Substitutions in a two-helix minibinder against a Fis-like protein

The target is a putative Fis-like DNA-binding protein from Gammaproteobacteria, and the sequence used may be a single domain of it.

Target sequence: MSIHNPDPPVDLLPATPLRDHVYETLRIYFHNLGGQAPSNLYDLVQREVEPPLLEIVMQFTRGNQTKAAAILGLNRGTLRKKLRQYGLS

Starting binder sequence: GLSEGERQAELARLRRLRRVVEANIRQTERALRELAASEPAFEASAAERGPQSPDVRRERAARQHRGIVLGFLLRLQQFEHEDILAEIAALQ

Computed backbone of the complex, before any changes:
Amino acid sequence: MSIHNPDPPVDLLPATPLRDHVYETLRIYFHNLGGQAPSNLYDLVQREVEPPLLEIVMQFTRGNQTKAAAILGLNRGTLRKKLRQYGLS
Amino acid sequence: GLSEGERQAELARLRRLRRVVEANIRQTERALRELAASEPAFEASAAERGPQSPDVRRERAARQHRGIVLGFLLRLQQFEHEDILAEIAALQ
Repeated sequence: MSIHNPDPPVDLLPATPLRDHVYETLRIYFHNLGGQAPSNLYDLVQREVEPPLLEIVMQFTRGNQTKAAAILGLNRGTLRKKLRQYGLS
Repeated sequence: GLSEGERQAELARLRRLRRVVEANIRQTERALRELAASEPAFEASAAERGPQSPDVRRERAARQHRGIVLGFLLRLQQFEHEDILAEIAALQ
């Protein structure tokens, strides 16, 4: 038996891709509207997704907005506006 | 902006939408509670069947998937509800 580092435990890897969770959620969302037209769906999805993205990158950079903006691919002014929007600044 | 007739029509539309979204929130919250309430029975059954068996592992993954989907759905519905309430307040 060769000695090697074991692979990470399976429970540390996503069982279902994020894209599948998003797709299924939106499928149910539209079904539950019963034909009503949403007017702000892009914003609704952004408000769920952007805060955890911004939070984890800000944590990684220990609050350094310049480094966080570079990681996210945003200019710093845009990042600052989003942080204020979500109450994370 | 809006004429008085247009304002009243928009308020009526938003109030109908609010009722739909509120009902959908209650439905989603109920589904989350039912998922959580069924967890002990699932774990007992899983222990009996063998926690590492392929069918138990698939069922556990499906339960996790369902929880993530319902949680995300609830957040979208809550944000939409918040926006509807703000719009109604702005038009009253």

The structures are computed models, and each effect reported below rests on an interface score from structure prediction, not on a laboratory measurement.

The first variant carried Phe72Arg + Leu76Ile + Asp83Tyr, all on the binder's second helix, and was predicted to bind worse than the starting design. In that design, Phe72 packed against the target's Val22, Thr25 and Glu48, while Leu76 lay against Leu44 and Val45. Asp83 formed a salt bridge with Arg47, despite sitting near the like-charged Asp43. None of the three new side chains could be placed reliably. Arginine probably suited the partly greasy Phe72 site poorly, and tyrosine could not replace the charge of Asp83. The starting design remained the working design.

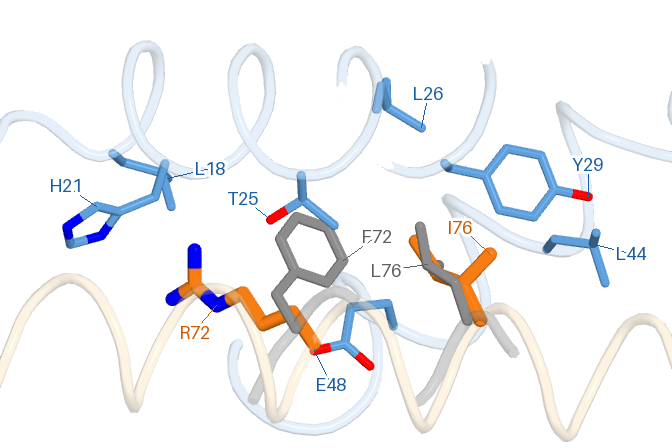
Close-up of Leu76Ile and Phe72Arg, with old side chains gray, new ones orange and target residues, including Leu44 and Glu48, blue. The close-ups each come from a single predicted structure, whose polar contacts are dashed; some don't hold up in repeat predictions, and the text doesn't count them.

Next came Ile68Asn + Phe72Leu + Arg75Lys, again on helix 2, and predicted binding was strongly reduced. Ile68 had packed on the target's His21, and Arg75 had both packed on Glu48 and paired with its charge. The replacements had no dependable modelled positions. Lysine keeps the positive charge, so charge alone does not explain the drop; the loss of aromatic bulk at position 72 may have contributed. The three effects cannot be separated, and the working design stayed unchanged.

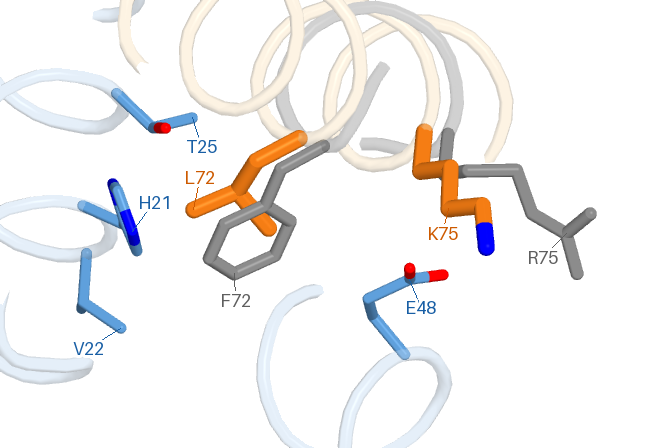
Close-up of Phe72Leu and Arg75Lys, laid onto the earlier design's pose, with target residues including Val22, Thr25 and Glu48.

The third variant combined Arg75Asn + Glu82Ala, and it was predicted to impair binding severely. Arg75 had held its salt bridge with the target's Glu48, whereas Glu82, further along the same helix, had made only slight contact with Arg47. Neither new side chain was positioned with confidence. The likeliest reason is that asparagine, being neutral, could not form the salt bridge to Glu48. The variant was set aside.

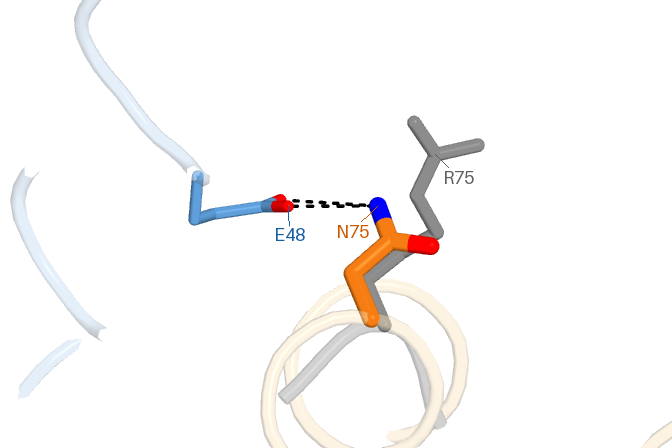
Close-up of Arg75Asn beside the target's Glu48.

Arg66Met + Val69Ile followed, and predicted binding was essentially unchanged. Residue 66, on helix 2, had no lasting contact with the target either before or after. At position 69, isoleucine packed on Glu24 and Thr25 just as valine had, which fits the similar, nonpolar character of the two side chains. Elsewhere, the binder's Gln77 gained packing on Tyr29, with no overall benefit. The working design was kept as it was.

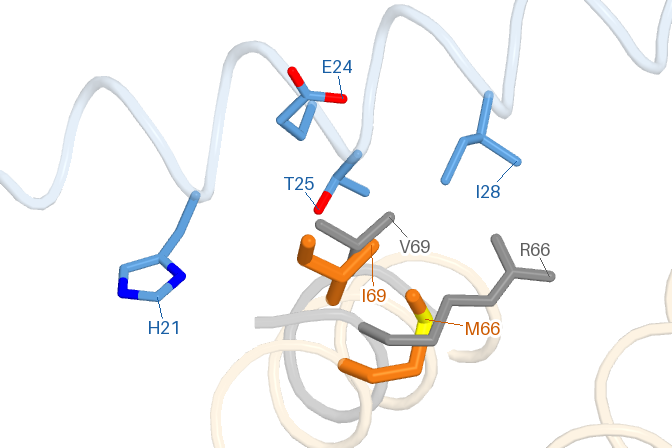
Close-up of Val69Ile and Arg66Met, with target residues including Glu24 and Thr25.

His65Tyr + Phe79Tyr was predicted to bind worse. His65, near the start of the contacting stretch of helix 2, had packed on the target's Thr16 and His21 and hydrogen-bonded to His21. Phe79, toward the other end, had packed on Arg47 and Glu48. The model placed neither tyrosine reliably. Tyrosine is larger than histidine and may have fitted less well at position 65, but this pair alone could not show which substitution was responsible. Neither was carried forward.

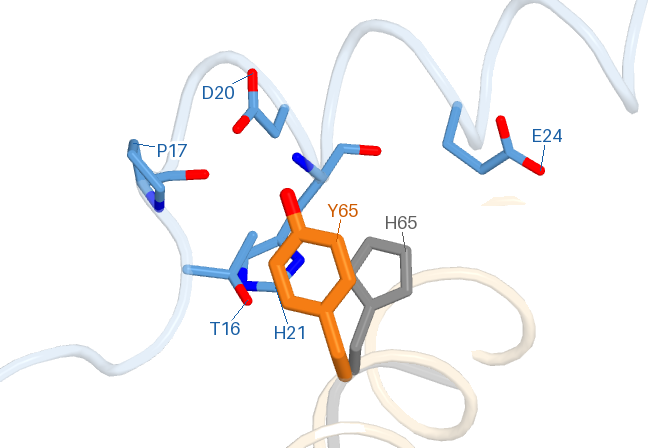
Close-up of His65Tyr, laid onto the earlier design's pose, with target residues including Thr16 and His21.

The sixth variant paired Ile68Thr with the same Phe79Tyr, and it was predicted to improve binding. Thr68 kept the packing on His21 that Ile68 had provided. Tyr79 still packed on Arg47 and Glu48, added contact with Leu44, and hydrogen-bonded to Glu48. Tyrosine's hydroxyl group, which phenylalanine lacks, offers a plausible reason for the gain, though the share owed to Thr68 is unknown. This result also makes His65Tyr the likelier problem in the previous pair. Both substitutions entered the working design.

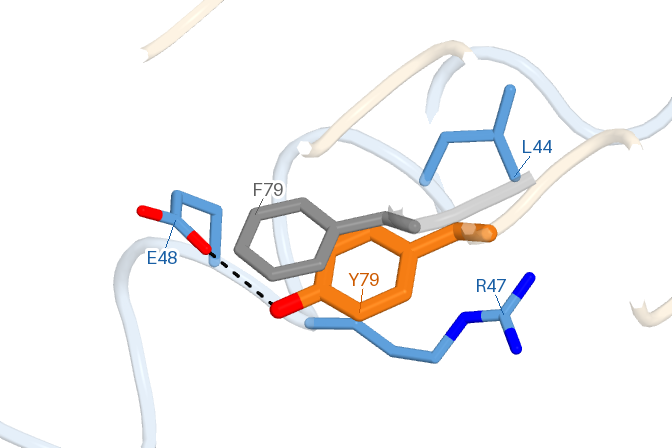
Close-up of Phe79Tyr, with the target's Leu44, Arg47 and Glu48.

Against this new working design, Leu17Ile + His65Ile was predicted to be strongly deleterious. Leu17, on the binder's first helix, had packed on the target's Gln36, and His65 still bridged Thr16 and His21. Both isoleucines lacked a trustworthy modelled position. At position 65, a nonpolar side chain could not make the hydrogen bond to His21, which probably mattered. The effect of the change at position 17 remained unresolved, and the variant was dropped.

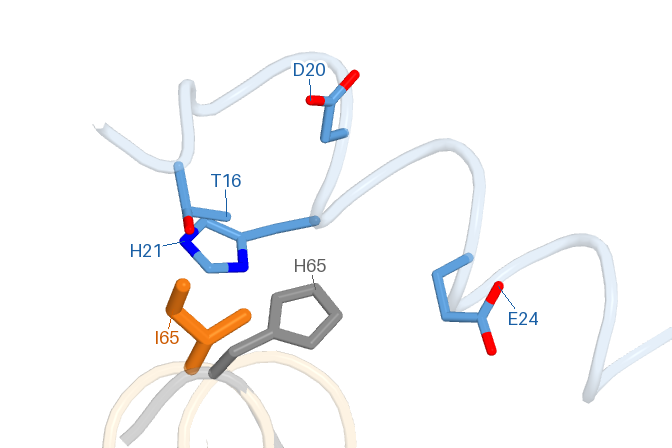
Close-up of His65Ile, laid onto the earlier design's pose, with target residues including Thr16 and His21.

Gln27Lys + Glu80Lys was then tried, and the modelled interface improved. Residue 27, on helix 1, only grazed the target's Asn32 with either side chain. Position 80, on helix 2, changed more: Glu80 had hydrogen-bonded to Tyr29 and packed on Tyr29 and Leu44, while Lys80 hydrogen-bonded to Ser39 and kept its packing on Leu44. Leu76 and Gln77 now packed on Tyr29. Lysine's long, polar side chain apparently suited this mixed surface, although the pair was not tested separately. Both lysines were carried forward.

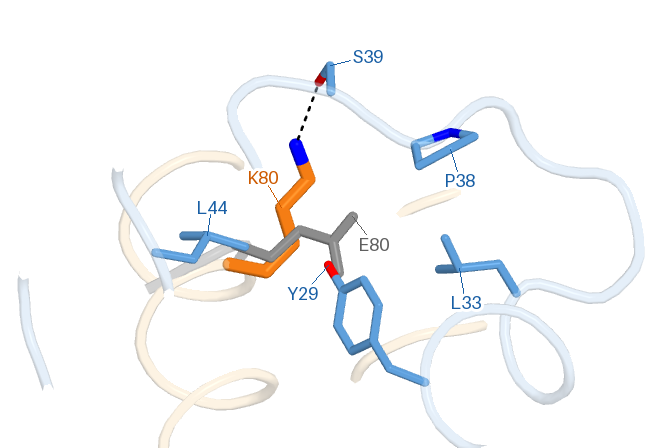
Close-up of Glu80Lys, with target residues including Tyr29, Ser39 and Leu44.

With Arg57Trp + Gln77Val, predicted binding was about the same. Arg57, at the beginning of helix 2, had made slight contact with the target's Val10 and Leu12; Trp57 instead packed on Pro8 and Pro9. Val77 retained the contact with Tyr29. Lys27 gained a hydrogen bond to Asn32, and Lys80 now bonded to the backbone of Ser39. The extra contacts brought no predicted advantage, and they do not reveal why. The working design did not change.

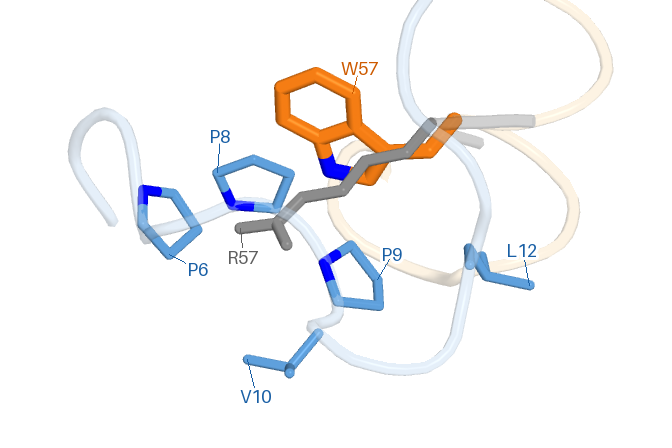
Close-up of Arg57Trp, with target residues including Pro8, Pro9, Val10 and Leu12.

Leu17Phe + Asn24Gln + Lys80Leu was predicted to bind much worse. On helix 1, Leu17 had packed on the target's Gln36, and Asn24 had packed on Asn32 while hydrogen-bonding to its backbone. On helix 2, Lys80 had bonded to Ser39. No replacement could be located confidently. Leucine cannot supply a side-chain hydrogen bond to Ser39, a likely part of the loss, but the three substitutions were not disentangled. None was retained.

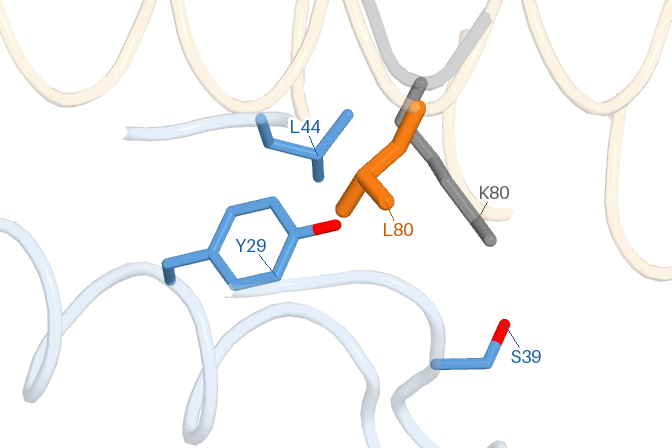
Close-up of Lys80Leu, laid onto the earlier design's pose, with the target's Tyr29, Ser39 and Leu44.

The variant with Lys27Leu + His65Thr was also predicted to reduce binding by a wide margin. Lys27 had scarcely met the target's Asn32, whereas His65 packed on Thr16 and His21 and hydrogen-bonded to His21. The new side chains had no reliable placement. Threonine is polar but smaller than histidine and not aromatic, so it may not have filled the same role. Lys27 and His65 both stayed.

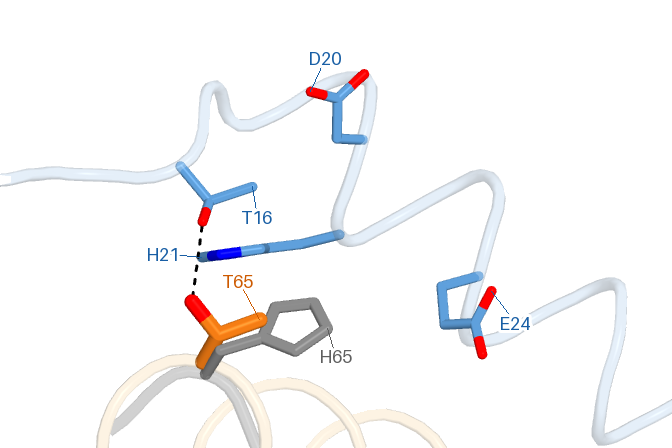
Close-up of His65Thr, with target residues including Thr16 and His21.

Leu17Phe returned in the next variant, joined by Glu29Arg + Gln77Glu, and the combination was predicted to be beneficial. Phe17 packed on the target's Leu33 as well as on Gln36, the only residue Leu17 had reached. Residue 29, also on helix 1, had no steady target contact before or after, and Glu77 preserved the packing on Tyr29. Phenylalanine's greater nonpolar bulk probably helped at position 17, but the credit cannot be assigned to it alone. All three substitutions joined the working design.

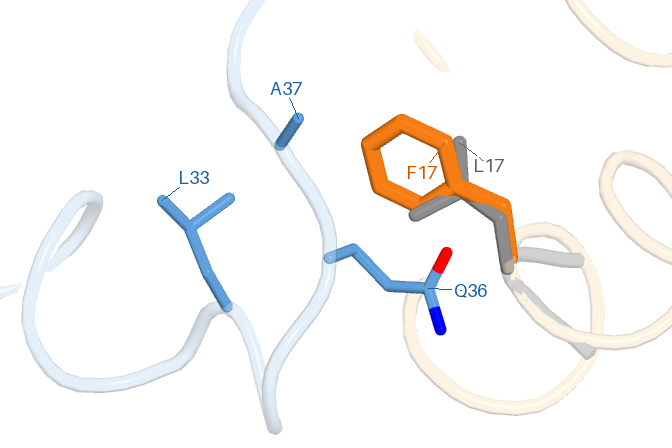
Close-up of Leu17Phe, with the target's Leu33, Gln36 and Ala37.

Thr68Leu + Val69Thr, neighbors on helix 2, was predicted to impair binding. In the working design, Thr68 packed on the target's His21; Val69 packed on His21, Glu24 and Thr25, and its backbone hydrogen-bonded to Thr25. Leu68 made only a backbone hydrogen bond to His21. Thr69 gained hydrogen bonds to His21 but packed on Thr25 alone. The lost packing may have outweighed the new polar contacts. The earlier pair was kept.

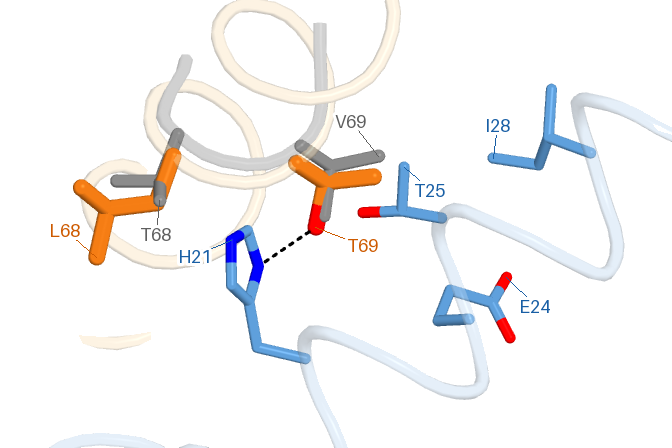
Close-up of Val69Thr and Thr68Leu, with target residues including His21, Glu24 and Thr25.

Lys27Ala + Arg58Gln was predicted to be neutral. Lys27 had made only marginal contact with the target's Asn32, and Ala27 made none that lasted. Residue 58, near the start of helix 2, had no steady contact in either form. With so little interface at stake, the flat result is unsurprising. The working design carried on with Lys27 and Arg58.

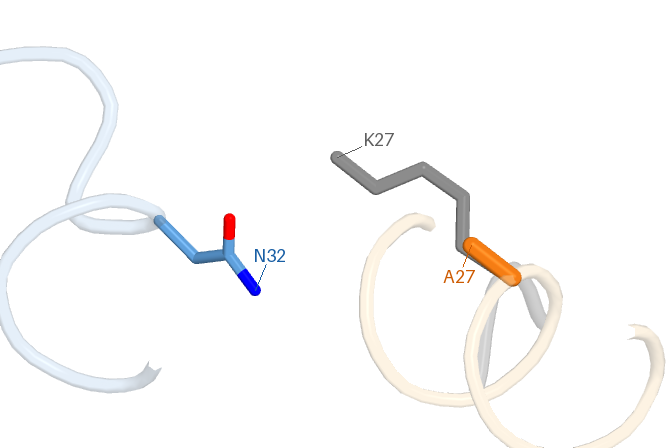
Close-up of Lys27Ala near the target's Asn32.

At the same two neighboring positions as before, Thr68Ser + Val69Asn caused a large predicted loss. Ser68 hardly met the target's His21. Asn69 packed on His21 and hydrogen-bonded to His21 and Glu24, but lost its contacts with Thr25. His65 switched its hydrogen bond from His21 to Thr16, Phe72 gained packing on His21, and Asp83 gained a bond to Asn40. Replacing nonpolar valine with polar asparagine probably weakened the packing here, despite the added hydrogen bonds. Thr68 and Val69 remained.

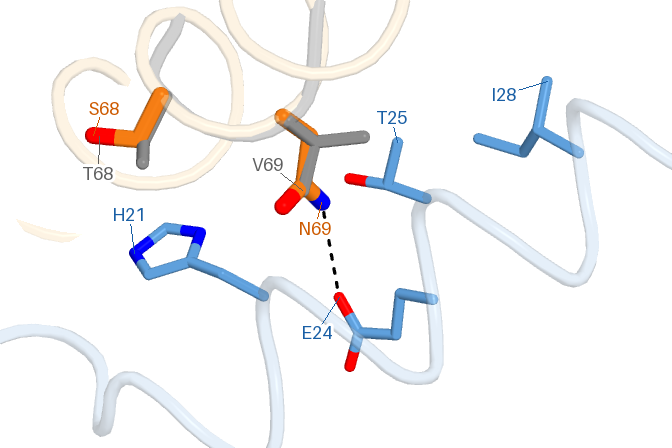
Close-up of Val69Asn and Thr68Ser, with target residues including His21, Glu24 and Thr25.

Phe17Ile + Leu73Tyr + Asp83Asn was predicted to bind far worse. Ile17 kept Gln36 but lost the target's Leu33. Leu73, midway along helix 2, had packed on Thr25, Ile28 and Tyr29; Tyr73 gave up Thr25 for packing and a hydrogen bond with Asn32. Asn83 hydrogen-bonded to Arg47, but its neutral side chain could not keep Asp83's salt bridge, a probable cost. Arg57 gained a salt bridge with Asp11, and Lys80 moved from Ser39 to Tyr29, while Leu76 lost Tyr29. The working design stood.

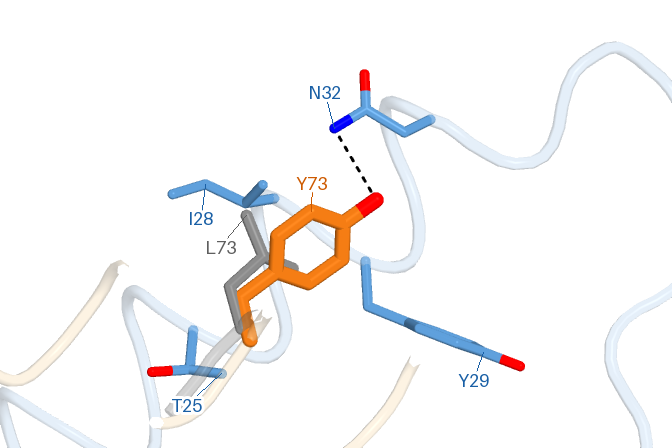
Close-up of Leu73Tyr, with the target's Thr25, Ile28, Tyr29 and Asn32.

When Phe17His + Leu76Asn was modelled, predicted binding fell sharply. Phe17 had packed on the target's Leu33 and Gln36, and Leu76 on Tyr29, Leu44 and Val45. The new side chains could not be placed with confidence. Asparagine is polar and probably a poor match for the nonpolar surroundings of Leu76, though histidine may have contributed too. Neither change was adopted.

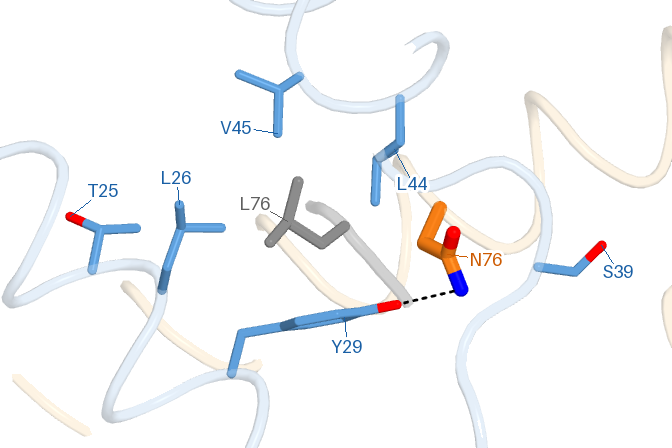
Close-up of Leu76Asn, with target residues including Tyr29, Leu44 and Val45.

Phe17Leu + Arg57Gln + Leu76Glu likewise led to a much poorer modelled interface. Arg57 had no steady contact to lose, but Phe17 and Leu76 packed on the same target residues as described above. No new side chain had a dependable position. Putting a charged glutamate where leucine had met Leu44 and Val45 was probably unfavorable, although its share of the loss was not isolated. The variant was rejected.

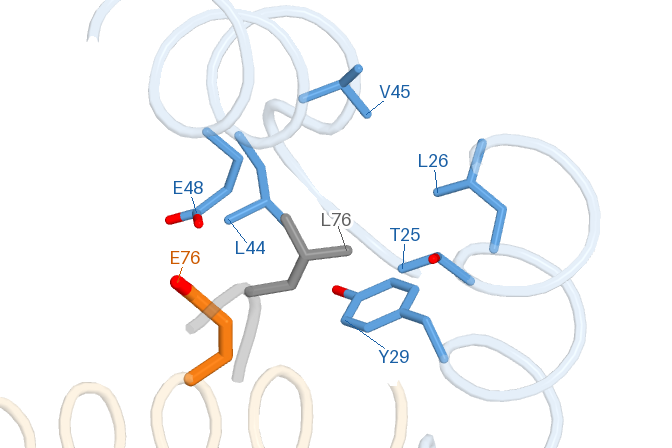
Close-up of Leu76Glu, with target residues including Tyr29, Leu44 and Val45.

The overall best was therefore the design carrying Leu17Phe + Gln27Lys + Glu29Arg + Ile68Thr + Gln77Glu + Phe79Tyr + Glu80Lys, which was predicted to bind far better than the starting design.

Final binder sequence: GLSEGERQAELARLRRFRRVVEANIRKTRRALRELAASEPAFEASAAERGPQSPDVRRERAARQHRGTVLGFLLRLEQYKHEDILAEIAALQ

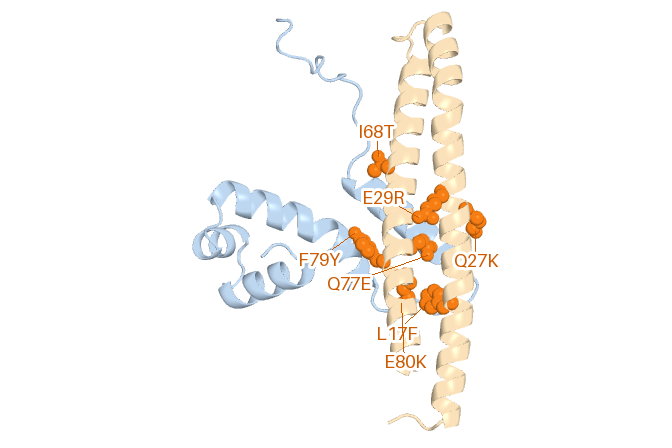
The whole final complex, with the target pale blue, the binder pale orange and the side chains that differ from the start shown as orange spheres.

For this target, the predictions favored a binder whose second helix carries most of the interface, supported by a few contacts from the first. Nonpolar side chains suited the core: Phe72 against Val22, Thr25 and Glu48, Leu73 against Thr25, Ile28 and Tyr29, and Leu76 against Tyr29, Leu44 and Val45. Every variant that altered one of these was predicted to bind worse, though always with other changes present. Valine at 69 also looked suitable, and isoleucine was tolerated there, while threonine and asparagine appeared only in weaker variants. On helix 1, Phe17 was favored for reaching Leu33 and Gln36, and Asn24 is worth keeping for its bond to the backbone of Asn32, though it was tested only once, in company.

Around that core, the predictions favored specific polar partners: His65 for Thr16 and His21, Thr68 beside His21, Arg75 for Glu48, Tyr79 for Arg47 and Glu48, Lys80 for Ser39 and Leu44, and Asp83 for Arg47. The advice is to avoid removing the charges at 75 and 83, placing polar or charged groups at 76, or trading packing for extra hydrogen bonds at 69. Even the conservative Arg75Lys appeared in a much weaker variant, so matching charge may not be enough. Positions 27 and 77 seemed more forgiving, as did the edge positions 57, 58 and 66, where some changes made little predicted difference. Because substitutions were always tested together, each of these lessons is best treated as a hypothesis to test one residue at a time.